Student: Here is the target, a pentapeptide repeat-containing protein from an unclassified Mesorhizobium, possibly just one domain of it: MRAREIQRSNFQGANLTNVDFTKAELGRAQFHDADISGSRFSFANLARADFRGATFTAPIDFDRAFFFLTRIEGVDLSNSAGLSQWQLNMACGDARTELPSGLTRPEDWPCQFQQE

And here is the starting nanobody, numbered sequentially along its chain, as the target is: EVQLVESGGGLVQPGGSLRLSCTASGMISYILRMGWYRQAPGNQRELAATINNHGRTKYADSVKGRFTISRDKNTVYLQMNSLKPEDTAVYYCHLGLITPSFPRYSYWGQGTQVTVSS

Co-folded model of the target and the binder:
Amino acid sequence: MRAREIQRSNFQGANLTNVDFTKAELGRAQFHDADISGSRFSFANLARADFRGATFTAPIDFDRAFFFLTRIEGVDLSNSAGLSQWQLNMACGDARTELPSGLTRPEDWPCQFQQE
Amino acid sequence: EVQLVESGGGLVQPGGSLRLSCTASGMISYILRMGWYRQAPGNQRELAATINNHGRTKYADSVKGRFTISRDKNTVYLQMNSLKPEDTAVYYCHLGLITPSFPRYSYWGQGTQVTVSS
């Protein structure tokens, strides 16, 4: 299923397995407690989207997705594909965030939320 | 299509304070950082302070403890306390933007004069 471009979408608790979000406009989308296993976010705009509590047990494709202030605190990204250091440098994670091999946790995590 | 409007400069005695502000308007994508640079006559433009999209601040050593940068949405402020004659310069607002395709854009204000003398 290809998702429509809907900013601020609330997907909390949704079953979104194997969904094609390629190039989707998902600014501020809420994925808390959603199952996103096997989904593709290639080139998606995930600015300020919230993945805390999301479940993914199959690989997730984040190739060139836009991670500006994307909430990934506590998220296990070790099984994700296409992530780069620049995406993580823009995102908001913490000490619990797990990363694919070859990537490092930015020193300025966690984010200090002073602007909206 | 981006405009930066600076204010707050002026003449002040040593030990005094000034507060600079800069508001970005127009087609503002995603702000990666905002900051203040300064240039005294005959010198190169140098960093005074920046604040990035994570809230992390960075200061030149010469202003640490005296200057405080802060940001509210598209407006950045520089509170300058305990001003010295060496702080005399034109202060330029800087805006760094980024887009989903990752081109980075840099914009500069026209500058506001700060003069510290008795």
């Amino acid at each position: 299923m290809r998702a429509r471009e809907i900013q601020r979408s609330n997907f909390q608790g949704a079953n979104l397995t194997n969904v094609d979000f390629t190039k989707a406009e998902l600014g501020r989308a809420q994925f808390h407690d959603a199952d996103i296993s096997g989904s593709r976010f290639s080139f998606a705009n995930l600015a300020r989207a919230d993945f805390r509590g999301a479940t993914f047990t199959a690989p997730i494709d984040f190739d060139r997705a836009f991670f500006f202030l994307t909430r990934i605190e506590g998220v296990d990204l070790s099984n994700s594909a296409g992530l780069s250091q620049w995406q993580l440098n823009m995102a908001c994670g913490d000490a619990r965030t797990e990363l694919p091999s070859g990537l490092t946790r930015p020193e300025d995590w966690p984010c200090q939320f002073q602007q909206e | 299509e981006v405009q930066l409007v600076e204010s707050g400069g002026g003449l002040v005695q040593p030990g005094g304070s000034l507060r600079l502000s800069c508001t970005a308007s127009g087609m503002i994508s995603y702000i990666l950082r905002m900051g203040w640079y300064r240039q005294a006559p005959g010198n190169q433009r140098e960093l005074a302070a920046t604040i990035n999209n994570h809230g992390r601040t960075k200061y030149a050593d010469s202003v640490k403890g005296r200057f405080t940068i802060s940001r509210d949405k598209n407006t950045v402020y520089l509170q300058m306390n305990s001003l010295k004659p060496e702080d005399t310069a034109v202060y330029y607002c800087h805006l760094g933007l980024i887009t989903p395709s990752f081109p980075r854009y840099s914009y500069w204000g026209q500058g506001t004069q700060v003069t510290v003398s008795s």

Where do they meet?

Tutor: Mostly on target loops. The nanobody's CDR1 and CDR3 lie against the target's Phe66 and Phe68, with CDR3 reaching the helical Met90. CDR2 touches the target's Phe68 and Leu69 and forms hydrogen bonds around Asn89 and Asp108. Every structure and binding outcome we discuss is computed, not measured.

Student: The first mutant has isoleucine in place of Tyr30, a CDR1 residue that hydrogen-bonds to the target's Asn45 and rests against Ala47, Phe66 and Phe68. What happens?

Tutor: Predicted binding is greatly reduced, and no reliable bound arrangement emerges. Isoleucine probably cannot replace either the broad ring or its hydrogen-bonding hydroxyl.

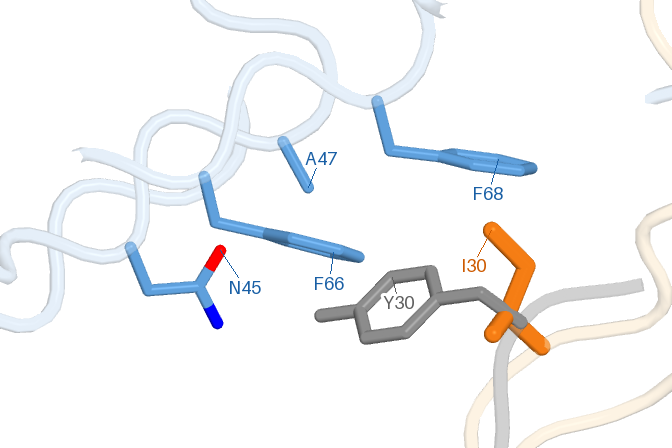
Isoleucine in place of Tyr30, overlaid on the earlier pose near the target's Asn45, Ala47, Phe66 and Phe68, with the old side chain gray, the new one orange and target residues blue. Throughout, dashed lines are the polar contacts of just the one model drawn; the discussion ignores those that don't recur across predictions.

Student: What about phenylalanine in place of Tyr30, with serine in place of Pro100, which touches the target's Phe66 from CDR3?

Tutor: The pair is predicted to destabilize the complex severely, again leaving the pose uncertain. Losing the hydroxyl, losing proline's rigidity, or both could be responsible.

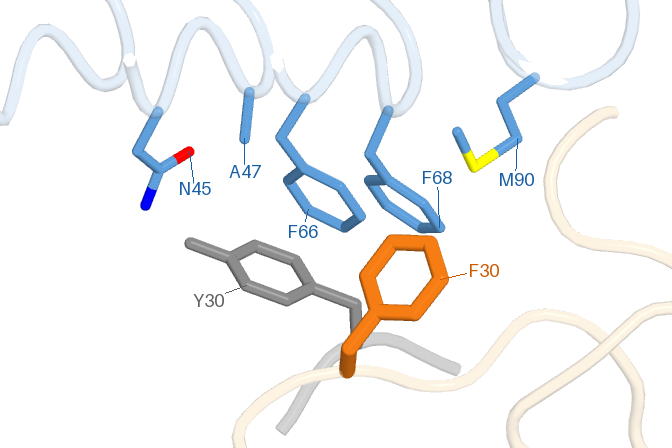
Phenylalanine in place of Tyr30, overlaid on the earlier pose near the target's Asn45, Phe66 and Phe68.

Student: Next come methionine in place of Asn53, which meets the target's Phe68 and Leu69, and valine in place of Ile98, which meets Phe66 and Phe68.

Tutor: Predicted affinity is higher, making this the best design so far. Both positions keep their partners, and Met53 also reaches the target's Met90. The binder's Arg56 gains a hydrogen bond to the Pro110 backbone, while His54 loses one to Asp108. A nonpolar side chain plausibly suits the oily surroundings of position 53, though the valine may contribute too.

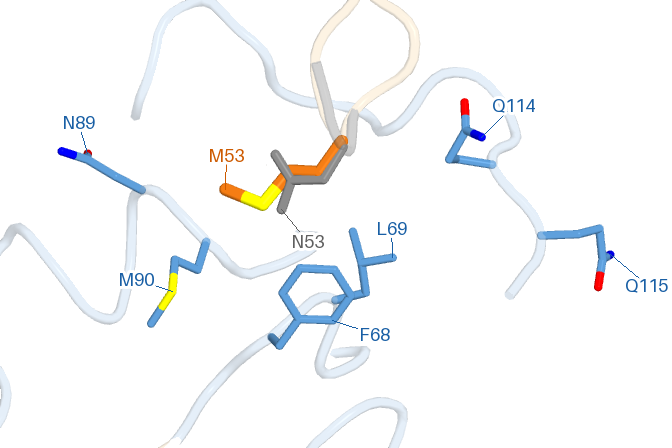
Methionine in place of Asn53, beside the target's Phe68, Leu69 and Met90.

Student: Building on that, what does glutamate in place of Pro103 do? This CDR3 proline has no lasting contact with the target.

Tutor: It is predicted to stabilize the complex, and it is carried forward. Glu103 also stays clear of the target, but its neighbor Phe102 now touches the target's Arg64. Removing proline may let the loop settle differently.

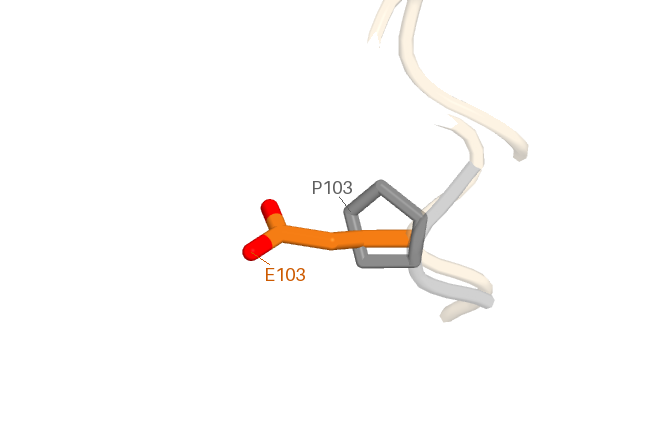
Glutamate in place of Pro103, with no target residue close enough to draw.

Student: And valine in place of Ile31, in CDR1, which only grazes the target's Phe68?

Tutor: Predicted binding is essentially unchanged, so Ile31 stays. Valine grazes the same ring, suggesting that the missing carbon does little here.

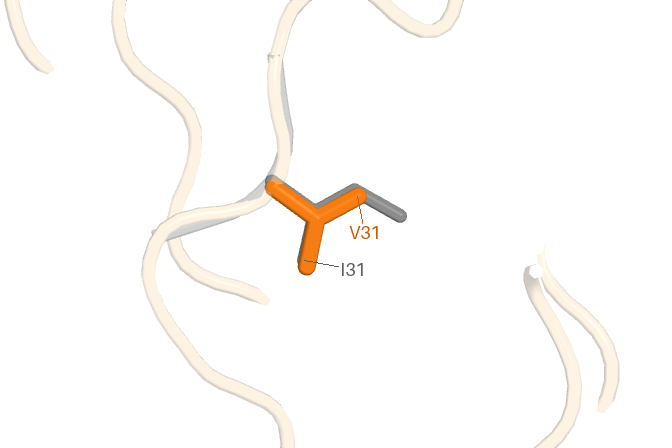
Valine in place of Ile31, with no target residue near enough to show.

Student: How about leucine in place of Ser29, a CDR1 residue with no regular partner on the target?

Tutor: It is predicted to be harmless, but brings no clear gain and is not kept. Leucine merely brushes the target's Arg48, probably too lightly to matter.

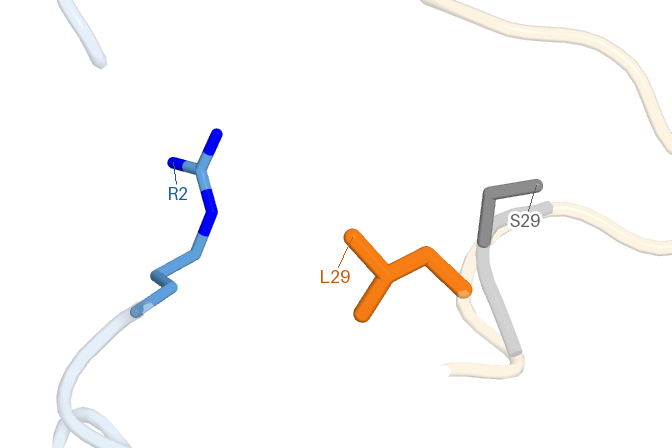
Leucine in place of Ser29, with the target's Arg2.

Student: What about aspartate in place of Ser106, in CDR3, which also sits apart from the target?

Tutor: The predicted effect is neutral, and serine remains. The aspartate finds no partner either, so its charge presumably faces solvent.

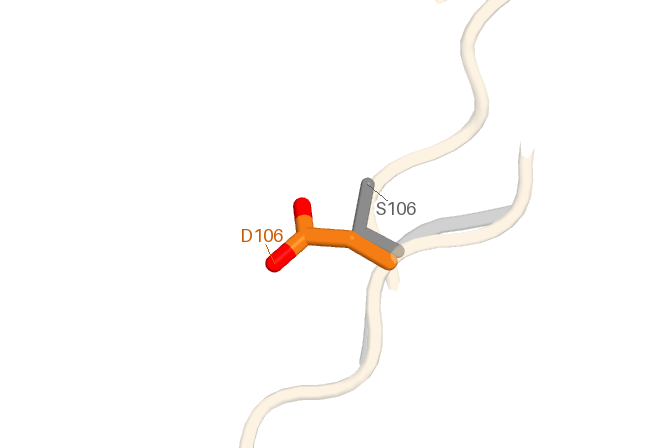
Aspartate in place of Ser106, with no target residue within drawing range.

Student: Suppose we put tryptophan in place of Val98, which lies against the target's Phe66 and Phe68.

Tutor: Predicted affinity is lower, so valine stays. Tryptophan keeps Phe66 and reaches Met90 but loses Phe68. Its double ring seems too bulky for a spot that accepts valine or isoleucine.

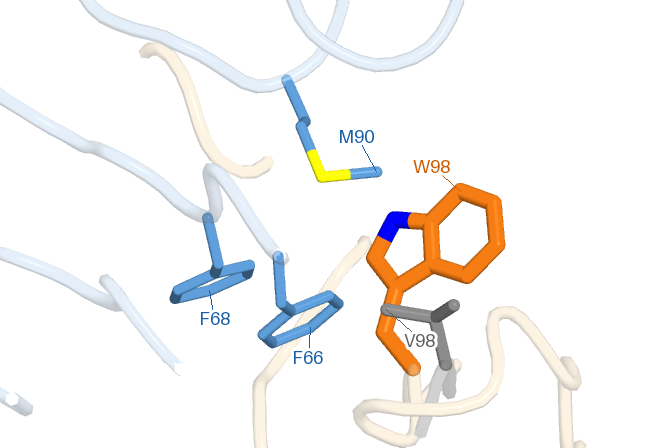
Tryptophan in place of Val98, among the target's Phe66, Phe68 and Met90.

Student: Now serine in place of Tyr30, the partner of the target's Asn45 and the Phe66 patch, plus lysine in place of Phe102, which contacts the target's Arg64, Phe66, Trp86 and Met90.

Tutor: That is predicted to be very harmful, and it is dropped. Ser30 still touches Phe66 and Phe68 but loses Asn45 and Ala47. Lys102 retains only Trp86, and the binder's Val98 slips off Phe68. Removing both rings likely strips much of the cover from the hydrophobic patch.

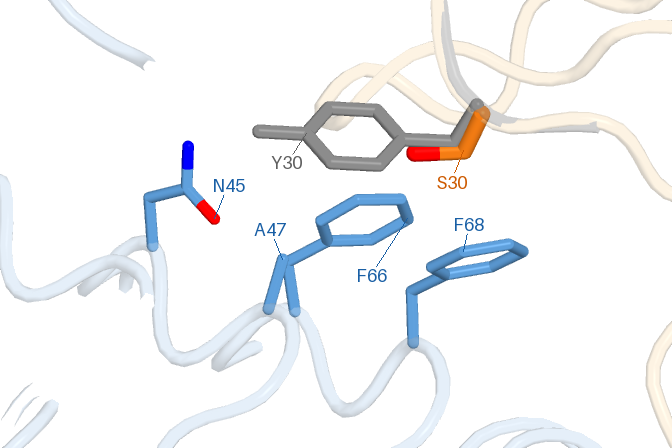
Serine in place of Tyr30, near the target's Asn45, Ala47, Phe66 and Phe68.

Student: In CDR2, consider tryptophan in place of Gly55 and lysine in place of Arg56. The glycine skims the target's Gln112 and Gln114. The arginine touches Asp108 and Gln112 and hydrogen-bonds to the backbone from Asp108 to Pro110.

Tutor: Predicted binding is about the same, and neither change is kept. Trp55 lies against both glutamines, while Lys56 only touches Asp108. The binder's His54 regains its bond to Asp108 but loses one to the Asn89 backbone. Gains may offset losses, or these contacts may count for little.

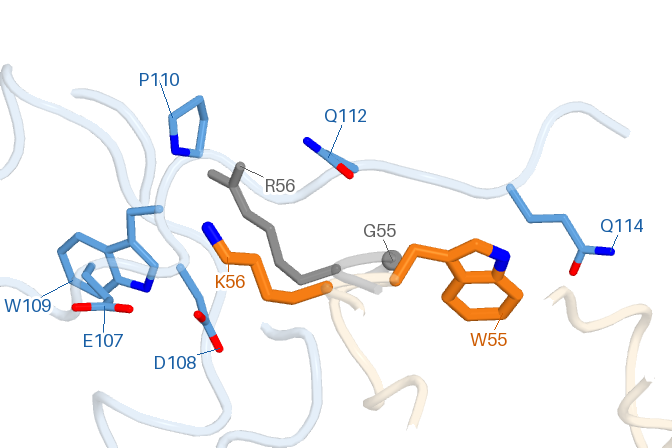
Tryptophan in place of Gly55 and lysine in place of Arg56, by the target's Asp108, Pro110, Gln112 and Gln114.

Student: What of phenylalanine in place of Met53, with glutamine in place of His54? The methionine meets the target's Phe68, Leu69 and Met90. The histidine hydrogen-bonds to the backbone of Asn89, Ala91 and Gln112 and touches Met90, Asp108 and Cys111.

Tutor: The predicted effect is negative, so both are discarded. Phe53 keeps the same partners, but Gln54 only touches Asp108 and Cys111, without those hydrogen bonds. The binder's Asn52 and Arg56 also lose bonds, to Asp108 and Trp109 respectively. Disruption of this polar network is the likely cause, though the larger ring at 53 could share the blame.

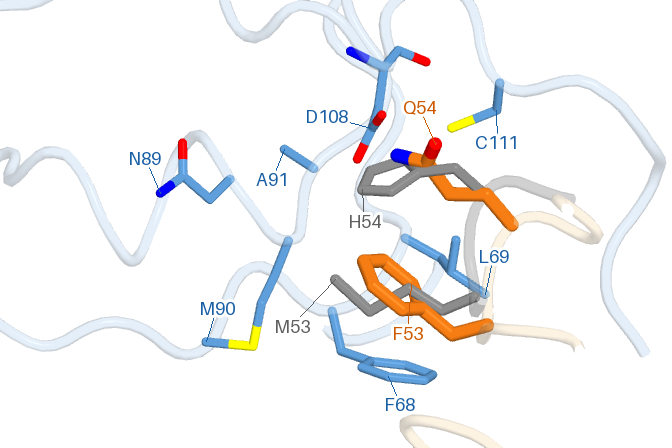
Phenylalanine in place of Met53 and glutamine in place of His54, near the target's Phe68, Asn89, Ala91 and Asp108.

Student: And leucine in place of that same Met53, together with tyrosine in place of Ile51, which just brushes the target's Gln114?

Tutor: Predicted binding is improved, and this becomes the best design so far. Leu53 keeps Phe68, Leu69 and Met90, while Tyr51 has no persistent target contact. The target's Met90 now meets the binder's Leu32 and Val98 and leaves His54. Snugger packing around Met90 may explain the gain, but neither change can be credited alone.

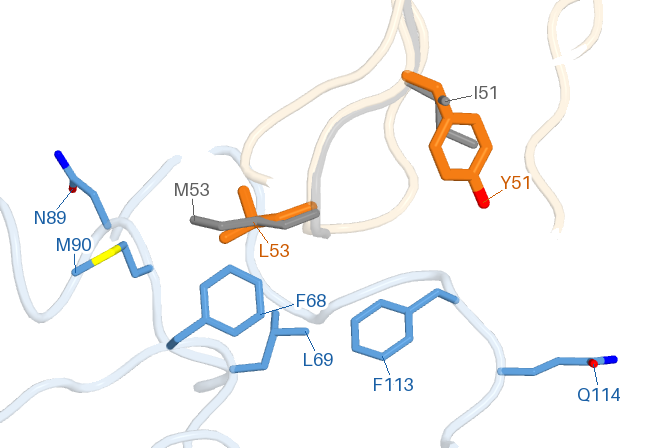
Tyrosine in place of Ile51 and leucine in place of Met53, with the target's Phe68, Leu69, Met90 and Gln114.

Student: From there, take isoleucine in place of Leu53 and lysine in place of His54. That histidine now hydrogen-bonds to the target's Asp108 as well as to the backbone.

Tutor: Predicted affinity is much lower, and the mutant is set aside. Ile53 keeps leucine's partners, and Lys54 keeps the backbone bonds, touches Met90 and forms a salt bridge with Asp108. The contacts do not explain the drop. Burying a charge may be costly, or isoleucine's branching may fit poorly.

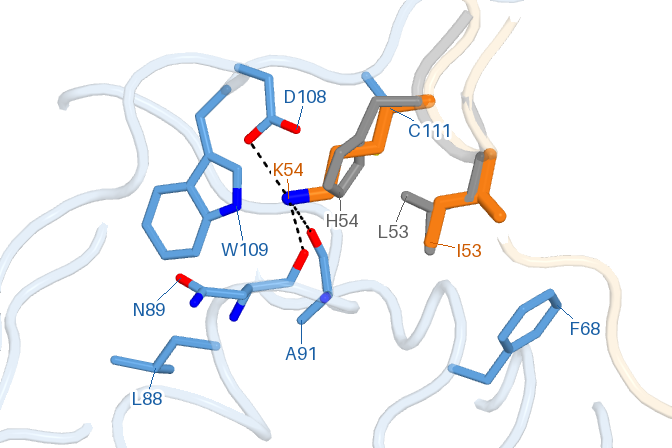
Isoleucine in place of Leu53 and lysine in place of His54, near the target's Phe68, Asn89, Ala91 and Asp108.

Student: In CDR3, what about isoleucine in place of Thr99, which grazes the target's Phe66, and tyrosine in place of Pro100, which rests on it?

Tutor: Together they are predicted to destabilize the complex, so neither is retained. Ile99 still only grazes Phe66. Tyr100 touches Ala44, Asn45 and Phe66 and hydrogen-bonds to the backbone of Phe43 and Asn45. However, the binder's Leu32 and Val98 both lose Met90, so the new contacts may come at the expense of central packing.

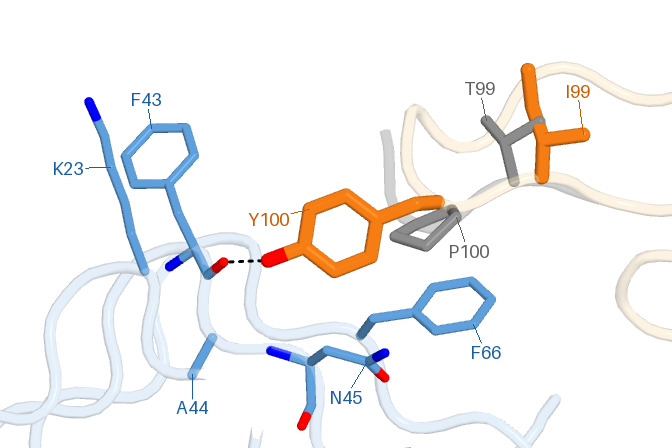
Isoleucine in place of Thr99 and tyrosine in place of Pro100, beside the target's Phe43, Ala44, Asn45 and Phe66.

Student: How does aspartate in place of Leu53, on the target's Phe68, Leu69 and Met90, fare with arginine in place of the hydrogen-bonding His54?

Tutor: The predicted effect is strongly negative, and the best design so far stands. Asp53 holds only Phe68. Arg54 forms a salt bridge with Asp108 but lacks the bond to Ala91. The binder's Leu32 also loses Met90, and Asn52 loses its bond to Asp108. A carboxylate probably suits the oily patch badly, and arginine may be too long for histidine's niche.

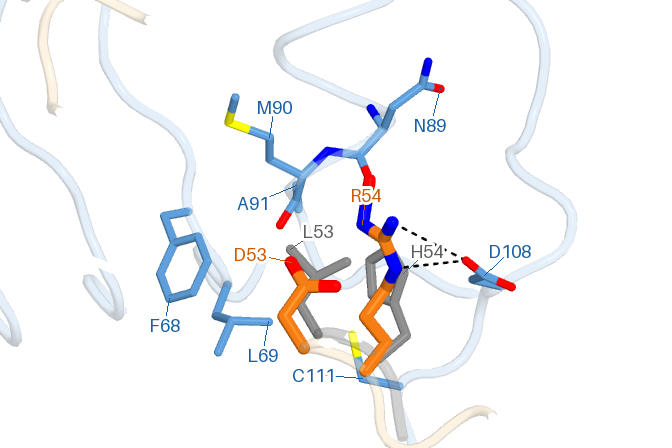
Aspartate in place of Leu53 and arginine in place of His54, near the target's Phe68, Leu69, Met90 and Asp108.

Student: Now leucine in place of Arg56 and methionine in place of Phe102. The arginine touches the target's Asp108 and Gln112 and bonds to the Pro110 backbone. The phenylalanine meets Arg64, Phe66, Gln87 and Met90.

Tutor: Predicted binding is effectively unchanged, and the original residues stay. Leu56 touches only Asp108, while Met102 keeps all its partners except Phe66. Arginine's bond appears dispensable, and a sizeable nonpolar side chain seems adequate at 102.

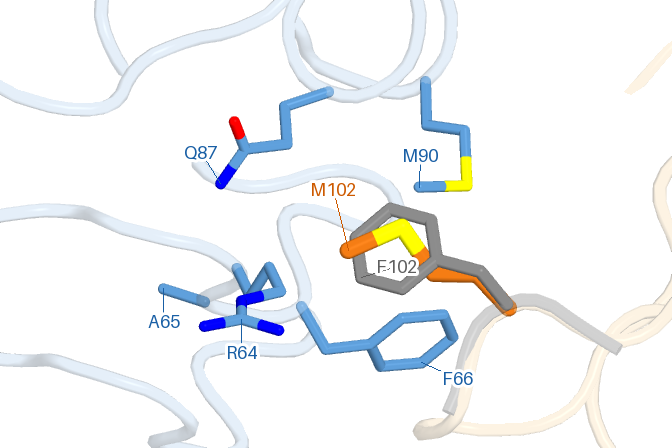
Methionine in place of Phe102, among the target's Arg64, Phe66, Gln87 and Met90.

Student: What about phenylalanine in place of His54 and histidine in place of Arg56, both of which contact the target's Asp108?

Tutor: This pair is predicted to be harmful and is not kept. Phe54 touches Leu69, Met90, Cys92, Asp108 and Cys111 but makes no hydrogen bonds. His56 bonds to Asp108, while the binder's Asn52 no longer does. Since position 56 tolerates other changes, the missing histidine at 54 is the likelier cause.

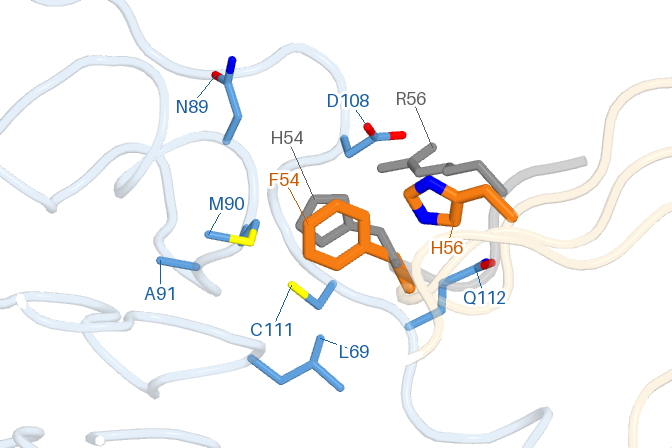
Phenylalanine in place of His54 and histidine in place of Arg56, by the target's Asn89, Ala91, Asp108 and Gln112.

Student: And valine in place of Ile31, at the edge of the target's Phe68, with aspartate in place of Asn52, which hydrogen-bonds to Asp108?

Tutor: Predicted binding is reduced. Val31 still grazes Phe68, but Asp52 puts a negative charge beside Asp108. The binder's Arg56 loses its bond to Pro110, and Val98 loses Met90. Repulsion is the likely reason, since the valine alone is predicted to be harmless in an earlier design.

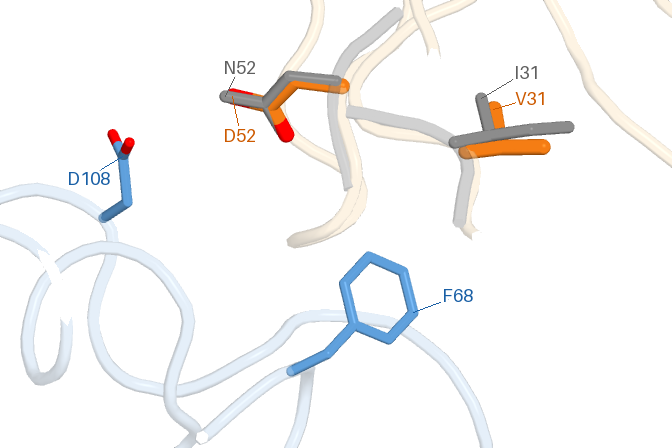
Valine in place of Ile31 and aspartate in place of Asn52, with the target's Phe68 and Asp108.

Student: Which design is best overall?

Tutor: The one carrying Tyr51, Leu53, Val98 and Glu103. Its predicted binding is greatly improved over the start, and its interface is modelled with confidence. Its sequence is: EVQLVESGGGLVQPGGSLRLSCTASGMISYILRMGWYRQAPGNQRELAATYNLHGRTKYADSVKGRFTISRDKNTVYLQMNSLKPEDTAVYYCHLGLVTPSFERYSYWGQGTQVTVSS

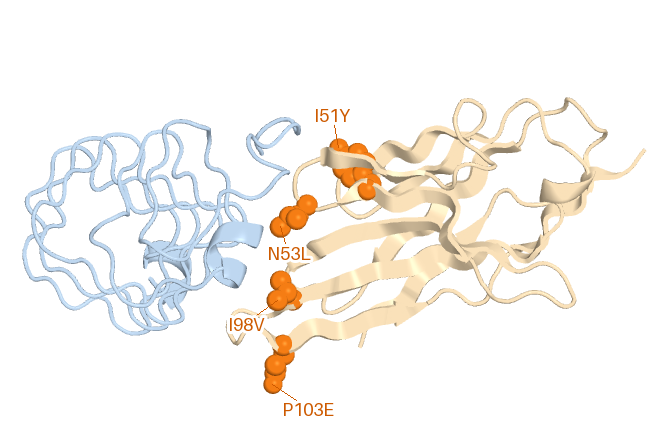
The whole final complex, with the target pale blue, the binder pale orange and the side chains that differ from the start as orange spheres.

Student: So what does this target want from a binder?

Tutor: The predictions favor nonpolar cover for the target's Phe66, Phe68, Leu69 and Met90. On the binder, that means tyrosine at 30, which also bonds to Asn45, leucine at 53, compact valine at 98, proline at 100, and phenylalanine or methionine at 102. Beside that patch, they favor His54 bonding to the target's backbone and neutral Asn52 bonding to Asp108. Glutamate is preferred over proline at 103, probably indirectly, while positions 29, 31, 55, 56 and 106 look tolerant.

They disfavor replacing Tyr30, adding bulk at 98, and placing a negative charge beside Asp108 or on the oily patch. Every mutant lacking His54 has lower predicted affinity, even with a new salt bridge, although each also carries a second change.